# Varying a minibinder against Haemophilus influenzae cytidine deaminase

The target is the CMP/dCMP-type deaminase domain of cytidine deaminase from Haemophilus influenzae.

Target sequence: DHQDDLINQAILAANQSHCPYSNSPHGIAILFKNGDMVTGRYAENAAFNPSLPALQTALNFAYLNDKKLSDIERIVMAEKALKLSHKTMAETLLSTLTSVELEYYSL

Starting minibinder, 93 residues: SIEYKFFKDILEQAKEIIKKVEEYKDIKDLIPVILTLLKQMKVYVKNAYNMKAKNGTLTKEVKELLIEAYKAATLAIKLVSKRAKEIEEEENN

The site combines a target helix carrying Q56, L59, N60, F61, Y63 and L64, a strand carrying R41 and A43, and loops that include H18, E44, N45, P50, L52 and D66. The binder covers this mix of polar and nonpolar side chains with its first two helices and the loop between them.

Nothing here is measured in a lab: every structure and outcome is a computer prediction. Each variant is made from the current lead, the best design so far, and compared with it.

## 1. Q13→I

Q13, in the binder's first helix, hydrogen bonds to target N60 and rests against target F61. With isoleucine in its place, the variant scores far below the starting design and is set aside.

The binder cannot be placed reliably, so there are no new contacts to read. Isoleucine lacks glutamine's amide and has a different shape, and either change might unsettle this particular version of the interface.

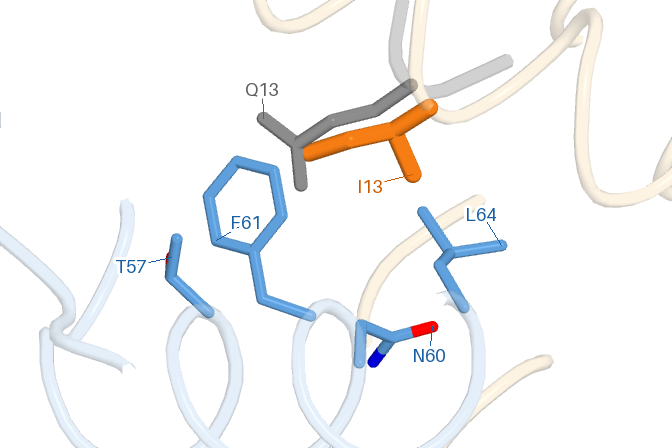
Q13→I, with the old side chain in gray, the new one in orange, and target T57, N60, F61 and L64 in blue. These views use one predicted model apiece and draw its polar contacts as dashes; the text follows the consensus of the predictions, so the two can differ.

## 2. N47→S

N47, in the binder's second helix, only grazes target N45 and N49. Shortening it to serine leaves predicted binding about the same, and the starting design remains the current lead.

Serine meets target N49 and hydrogen bonds to it, while several first-helix contacts shift. A hydrogen bond at the rim of an interface competes with water, which may be why this one brings no clear benefit.

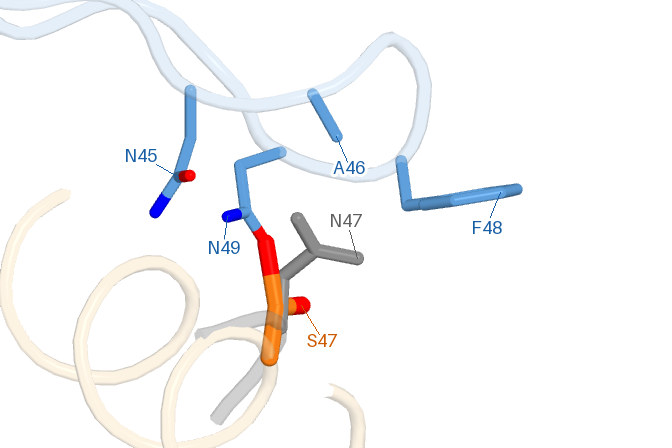
N47→S beside target N45, A46, F48 and N49.

## 3. F6→V and Q13→M

Binder F6 lies against target H18, R41, Y42 and A43, and binder Q13 engages target N60 and F61. With valine and methionine in their places, the variant scores level with the current lead, and neither substitution is kept.

V6 still reaches target H18 and A43, and M13 stays against target F61 without the bond to N60. The design can thus do without both the ring and that bond, although one substitution could be masking a cost of the other.

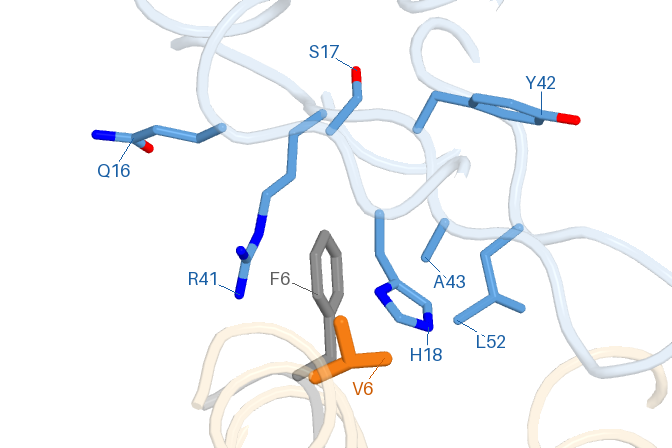
F6→V among target H18, R41, Y42, A43 and L52.

## 4. F6→E and V33→D

Here glutamate replaces binder F6, which touches target H18, R41, Y42 and A43, and aspartate replaces binder V33, which sits against target Q56, L59 and L97. The pair is predicted to weaken binding greatly and is dropped.

No dependable model of the complex emerges. A carboxylate is costly to strip of water, so placing charges where nonpolar side chains used to fit is a plausible cause. The loss cannot be assigned to either substitution alone.

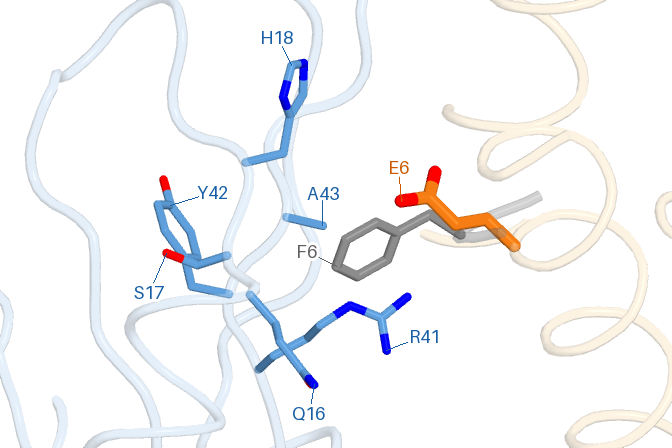
F6→E with target H18, R41, Y42 and A43.

## 5. Y44→F

Y44, in the binder's second helix, nestles among target A43, E44, N45 and L52. Phenylalanine removes only its hydroxyl. The variant scores about the same as the current lead and is not adopted.

F44 touches the same target residues, suggesting that the aromatic ring does most of the work at this position.

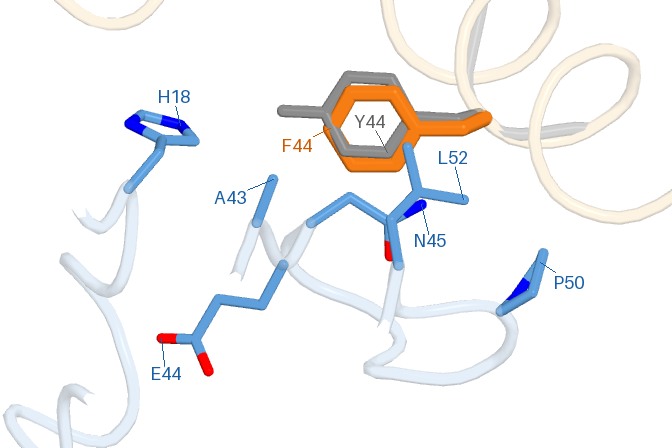
Y44→F near target A43, E44, N45 and L52.

## 6. K5→D

K5, in the binder's first helix, has only glancing contact with target R41. Aspartate reverses its charge. This variant scores above the starting design and becomes the current lead.

D5 also stays at the fringe of target R41, so direct contacts do not explain the gain. Charges act over a distance, however, and exchanging a positive side chain for a negative one near arginine probably turns repulsion into attraction.

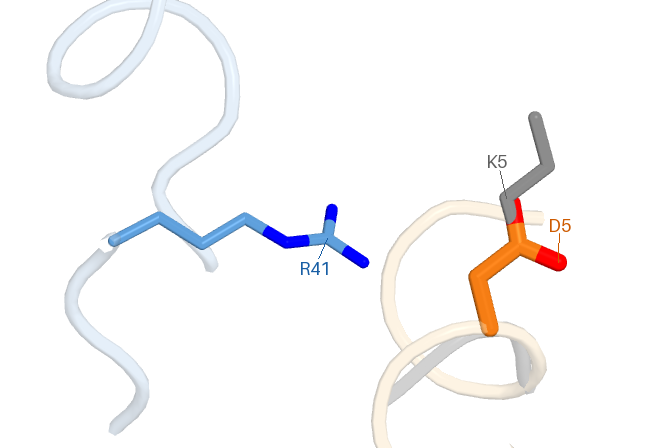
K5→D and target R41.

## 7. D9→E

Binder D9 forms a salt bridge with target R41. Glutamate offers the same charge on a side chain one carbon longer. Predicted binding is essentially unchanged, so D9 stays.

E9 preserves the salt bridge and also reaches target F61. The negative charge seems to matter more than the length of the side chain carrying it.

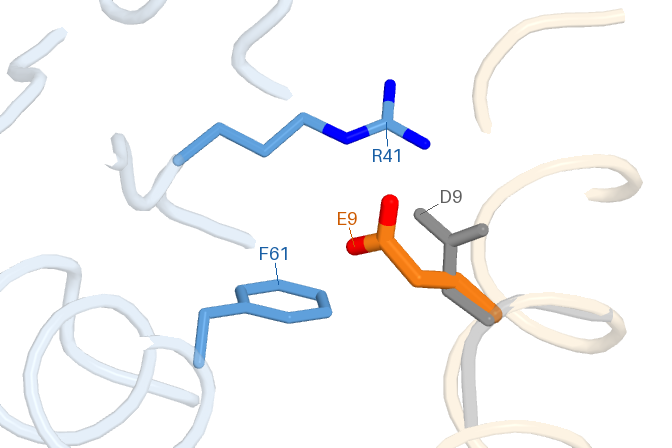
D9→E with target R41 and F61.

## 8. I27→L

I27, in the loop between the binder's first two helices, leans on target Y63 and K68. Its isomer leucine scores on a par with it and is not carried forward.

L27 keeps target Y63 but lets go of K68. Elsewhere, binder E3 and Y24 gain hydrogen bonds to target H18 and D66, respectively. This loop position appears to accept more than one nonpolar shape.

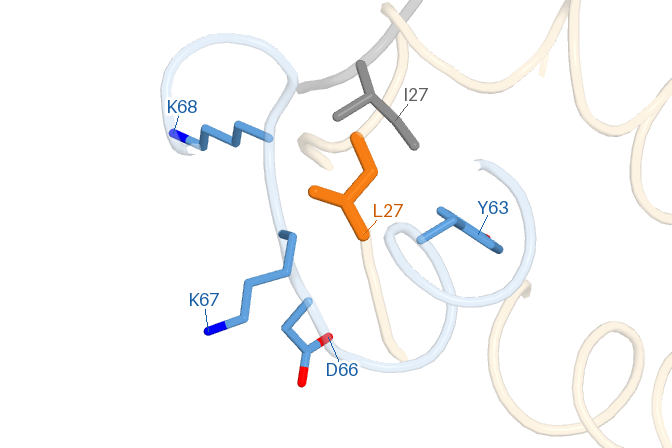
I27→L beside target Y63, D66, K67 and K68.

## 9. F6→V and Y44→F

Valine replaces binder F6, which contacts target H18, R41, Y42 and A43, and phenylalanine replaces binder Y44, which contacts target A43, E44, N45 and L52. Together they are predicted to strengthen binding, and both join D5 in the current lead.

V6 touches only target A43, F44 retains the ring's contacts, and binder D5 gains a backbone hydrogen bond to target R41. A smaller residue at position 6 may let the first helix settle better against the target strand, though this variant alone cannot separate the two substitutions.

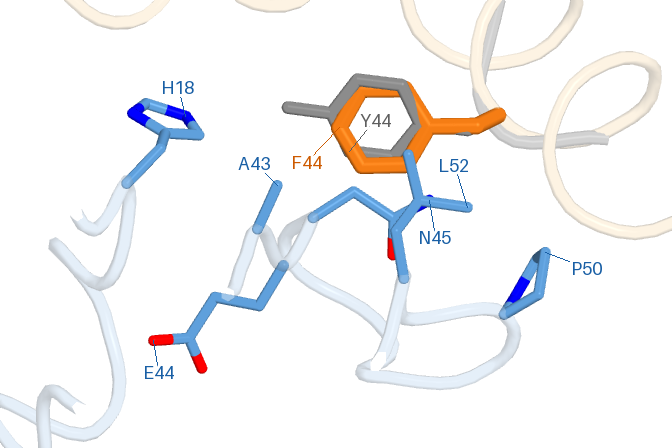
Y44→F among target H18, A43, E44, N45 and L52.

## 10. F44→Y

Binder F44 lies against target A43, E44, N45 and L52, and tyrosine returns the hydroxyl to its ring. The variant scores slightly above the current lead and takes its place.

Y44 keeps those contacts and adds a hydrogen bond to the backbone of target E44, which may account for the small edge in this setting. The new lead differs from variant 6 only by F6→V, so valine appears responsible for the gain in variant 9. Its lack of effect in variant 3 may reflect the accompanying M13 or the lysine then at binder position 5.

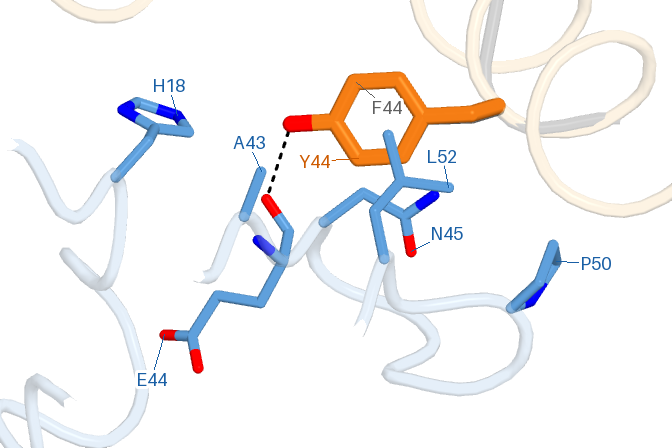
F44→Y with target A43, E44, N45 and L52.

## 11. L37→I

L37, in the binder's second helix, rests on target Q56 and N60 near the middle of the site. Isoleucine moves the side chain's branch closer to the backbone. The substitution is predicted to weaken binding, and L37 is retained.

I37 keeps both contacts and adds target L52. Among other shifts, binder Y24 loses its packing against target Y63, and binder L30 parts from target L59. The local contacts do not explain the loss, but isoleucine's particular bulk may nudge the helices out of their preferred fit.

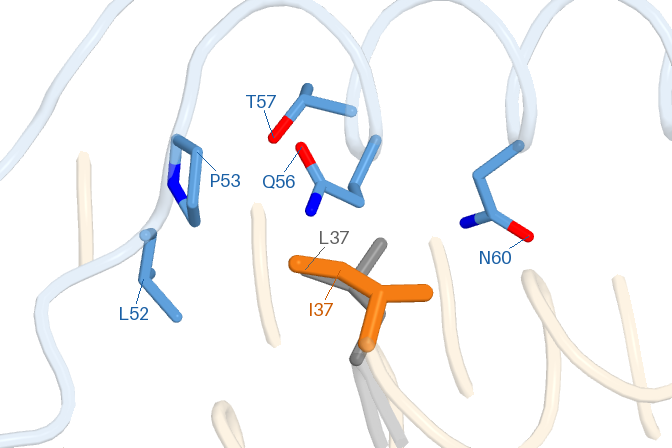
L37→I facing target L52, P53, Q56, T57 and N60.

## 12. I17→L

I17, in the binder's first helix, is just within reach of target N60, Y63 and L64. Leucine here makes no appreciable difference to predicted binding, and the current lead stands.

L17 sits more fully against those same residues, while binder I2 loses target Q16 and binder Y24 loses its packing against target D66. Closer contact in one place may be offset by looser contact elsewhere.

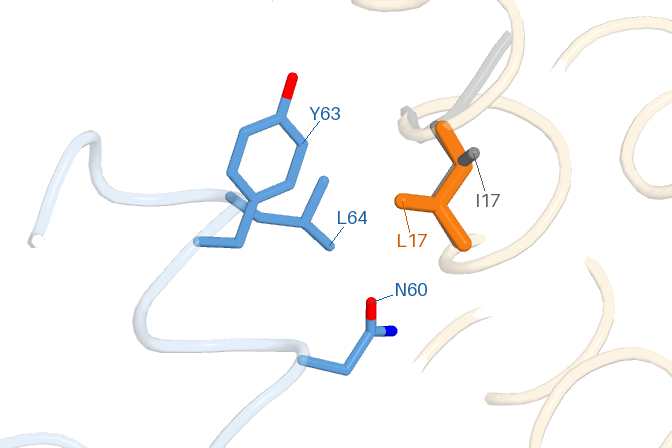
I17→L next to target N60, Y63 and L64.

## 13. Y24→L

Y24, late in the binder's first helix, touches target Y63 and D66, hydrogen bonding to D66 and to the backbone of Y63. Leucine is smaller and has no hydroxyl. The variant scores above the current lead and replaces it, now carrying D5, V6 and L24.

L24 contacts only target Y63. Binder K20 now rests against that tyrosine and makes a backbone hydrogen bond to it, and binder I17 meets target N60. A compact nonpolar side chain may allow this stretch of helix to seat better, outweighing the lost hydrogen bonds.

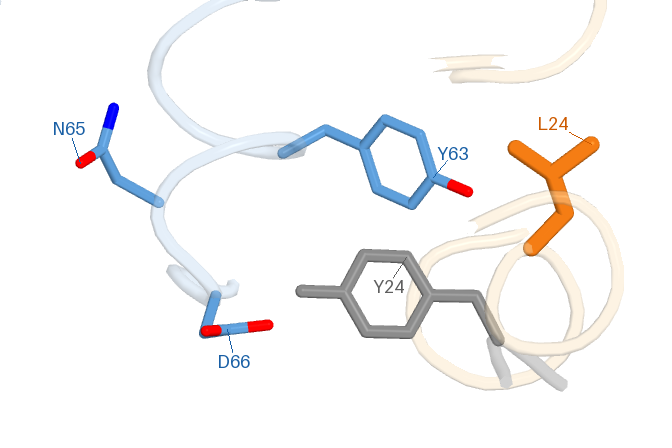
Y24→L beside target Y63, N65 and D66.

## 14. D9→E

Binder D9 still pairs with target R41, and glutamate now replaces it in a design containing V6 and L24. The result is a tie with the current lead, which keeps D9.

As in variant 7, E9 holds the salt bridge and adds contact with target F61. The same outcome in two backgrounds supports the view that either acid suits this position.

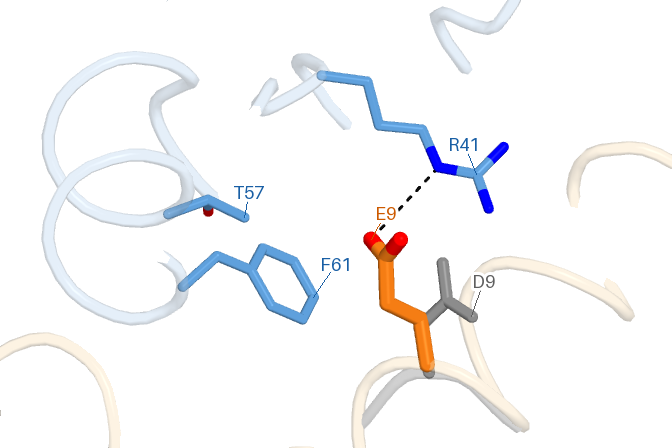
D9→E near target R41, T57 and F61.

## 15. E16→N and L37→T

Asparagine replaces binder E16, which touches target L64, and threonine replaces binder L37, which touches target Q56 and N60. The variant scores about even with the current lead, and neither substitution is adopted.

N16 stays against target L64, while T37 keeps leucine's partners and hydrogen bonds to target Q56. Threonine branches near the backbone as isoleucine does, so branching alone is unlikely to explain variant 11. Its smaller size and hydroxyl may suit these polar neighbours, although N16 could also be compensating.

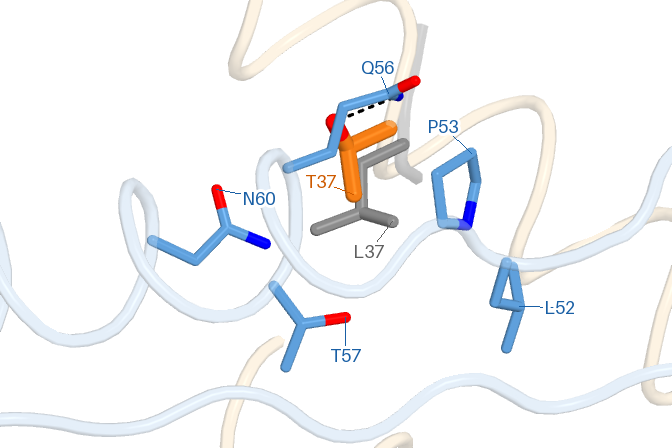
L37→T with target L52, P53, Q56, T57 and N60.

## 16. Y44→F

In the current lead, binder Y44 sits among target A43, E44, N45 and L52, with a hydrogen bond to the backbone of E44 and another from its own backbone to N45. Changing it to phenylalanine leaves predicted binding much as it is, and tyrosine stays.

F44 loses the hydrogen bonds but preserves the ring's contacts. Taken with variants 5 and 10, this suggests that the hydroxyl offers at most a small benefit that depends on the rest of the design.

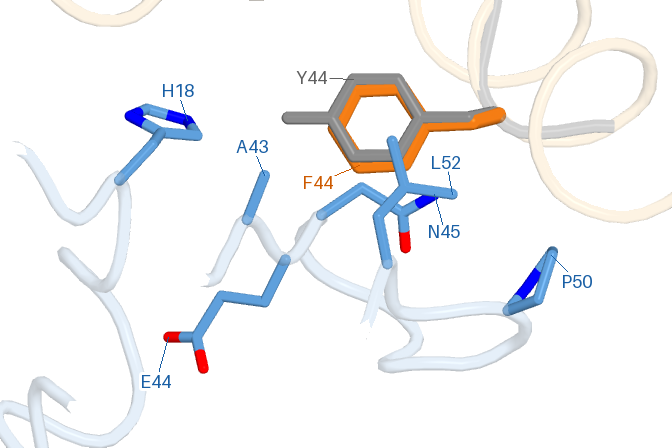
Y44→F alongside target A43, E44, N45, P50 and L52.

## 17. D26→Q

D26, at the end of the binder's first helix, only brushes target K68. Glutamine removes its negative charge. The variant scores neither clearly above nor below the current lead and is not kept.

Q26 makes no lasting contact with the target. In contrast to binder position 5, charge here seems to matter little, perhaps because the nearby target lysine is flexible and well solvated.

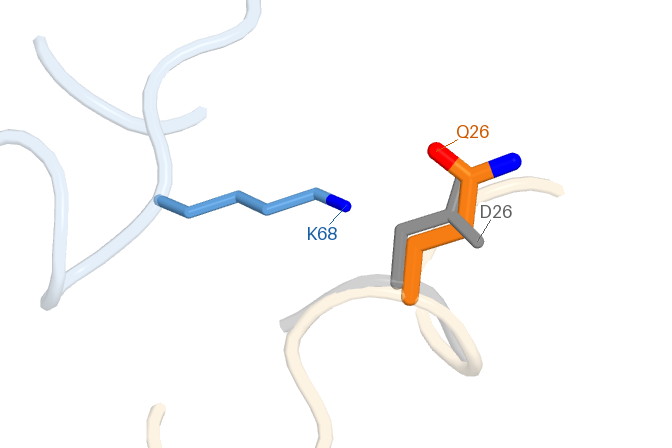
D26→Q and target K68.

## 18. Q13→I and I27→Y

Isoleucine replaces binder Q13, which bonds to target N60 and touches F61. Tyrosine replaces binder I27, now in contact with target Y63, K68 and L69. Predicted binding holds steady, and the current lead is unchanged.

I13 retains only target F61, while Y27 spreads across target Y63, D66, K67 and K68. The same Q13→I substitution scores far below the start in variant 1, so its cost depends on context. Y27 may compensate, or the substitutions already in the lead may make the interface more tolerant.

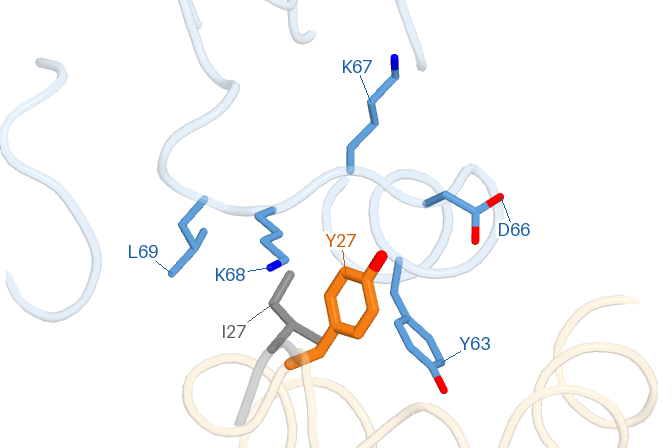
I27→Y among target Y63, D66, K67, K68 and L69.

## 19. V43→M

V43, in the binder's second helix, lies against target P50. The longer, more flexible methionine scores about the same, so valine remains.

M43 likewise touches only target P50, suggesting that its extra length finds nothing further to engage.

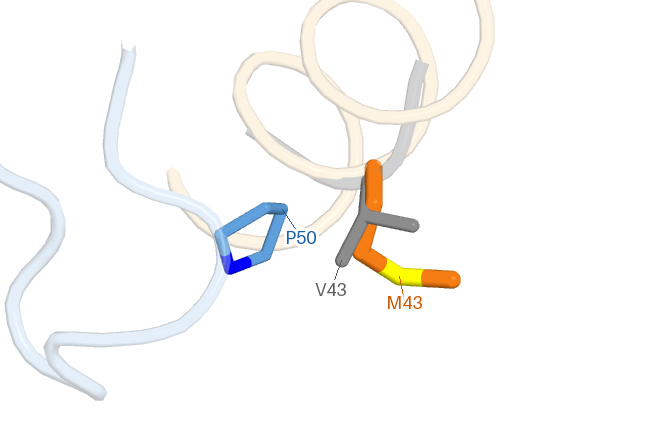
V43→M next to target P50.

## The final design

The best design is variant 13, which carries K5→D, F6→V and Y24→L. It scores far above the start, and its interface is predicted with confidence.

Final sequence: SIEYDVFKDILEQAKEIIKKVEELKDIKDLIPVILTLLKQMKVYVKNAYNMKAKNGTLTKEVKELLIEAYKAATLAIKLVSKRAKEIEEEENN

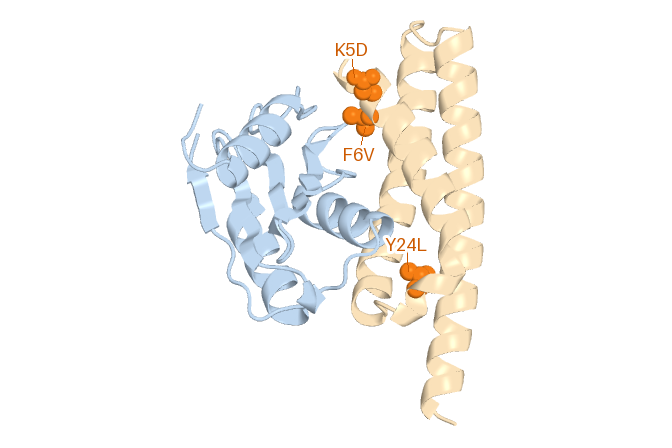
The final complex, with the target in pale blue, the binder in pale orange, and the side chains that differ from the start as orange spheres.

## What this target wants from a binder

Near target R41, the predictions favor negative charge: aspartate over lysine at binder position 5, and either acid at position 9 for the salt bridge. They also favor compact nonpolar residues over aromatic ones toward each end of the first helix, with binder V6 against target A43 and binder L24 against target Y63.

In the modelled complex, binder I27 and I34 also gather around target Y63, binder L30 covers target L59, L69 and L97, and binder K20 pairs with target D66. Near the middle, binder Q13 and L37 are the safer choices opposite target N60, although alternatives are tolerated in some combinations. At binder position 44, either aromatic ring tried fits against target A43, E44, N45 and L52, with at most a slight preference for tyrosine. The substitutions tried at binder positions 17, 26, 27, 43 and 47 make little difference.

The predictions argue against isoleucine at binder position 37, isoleucine at 13 in the otherwise unchanged starting design, and acids placed together at 6 and 33. They also caution against choosing a side chain simply because it adds contacts, since at positions 6 and 24 the favored residue touches less of the target than the one it replaces.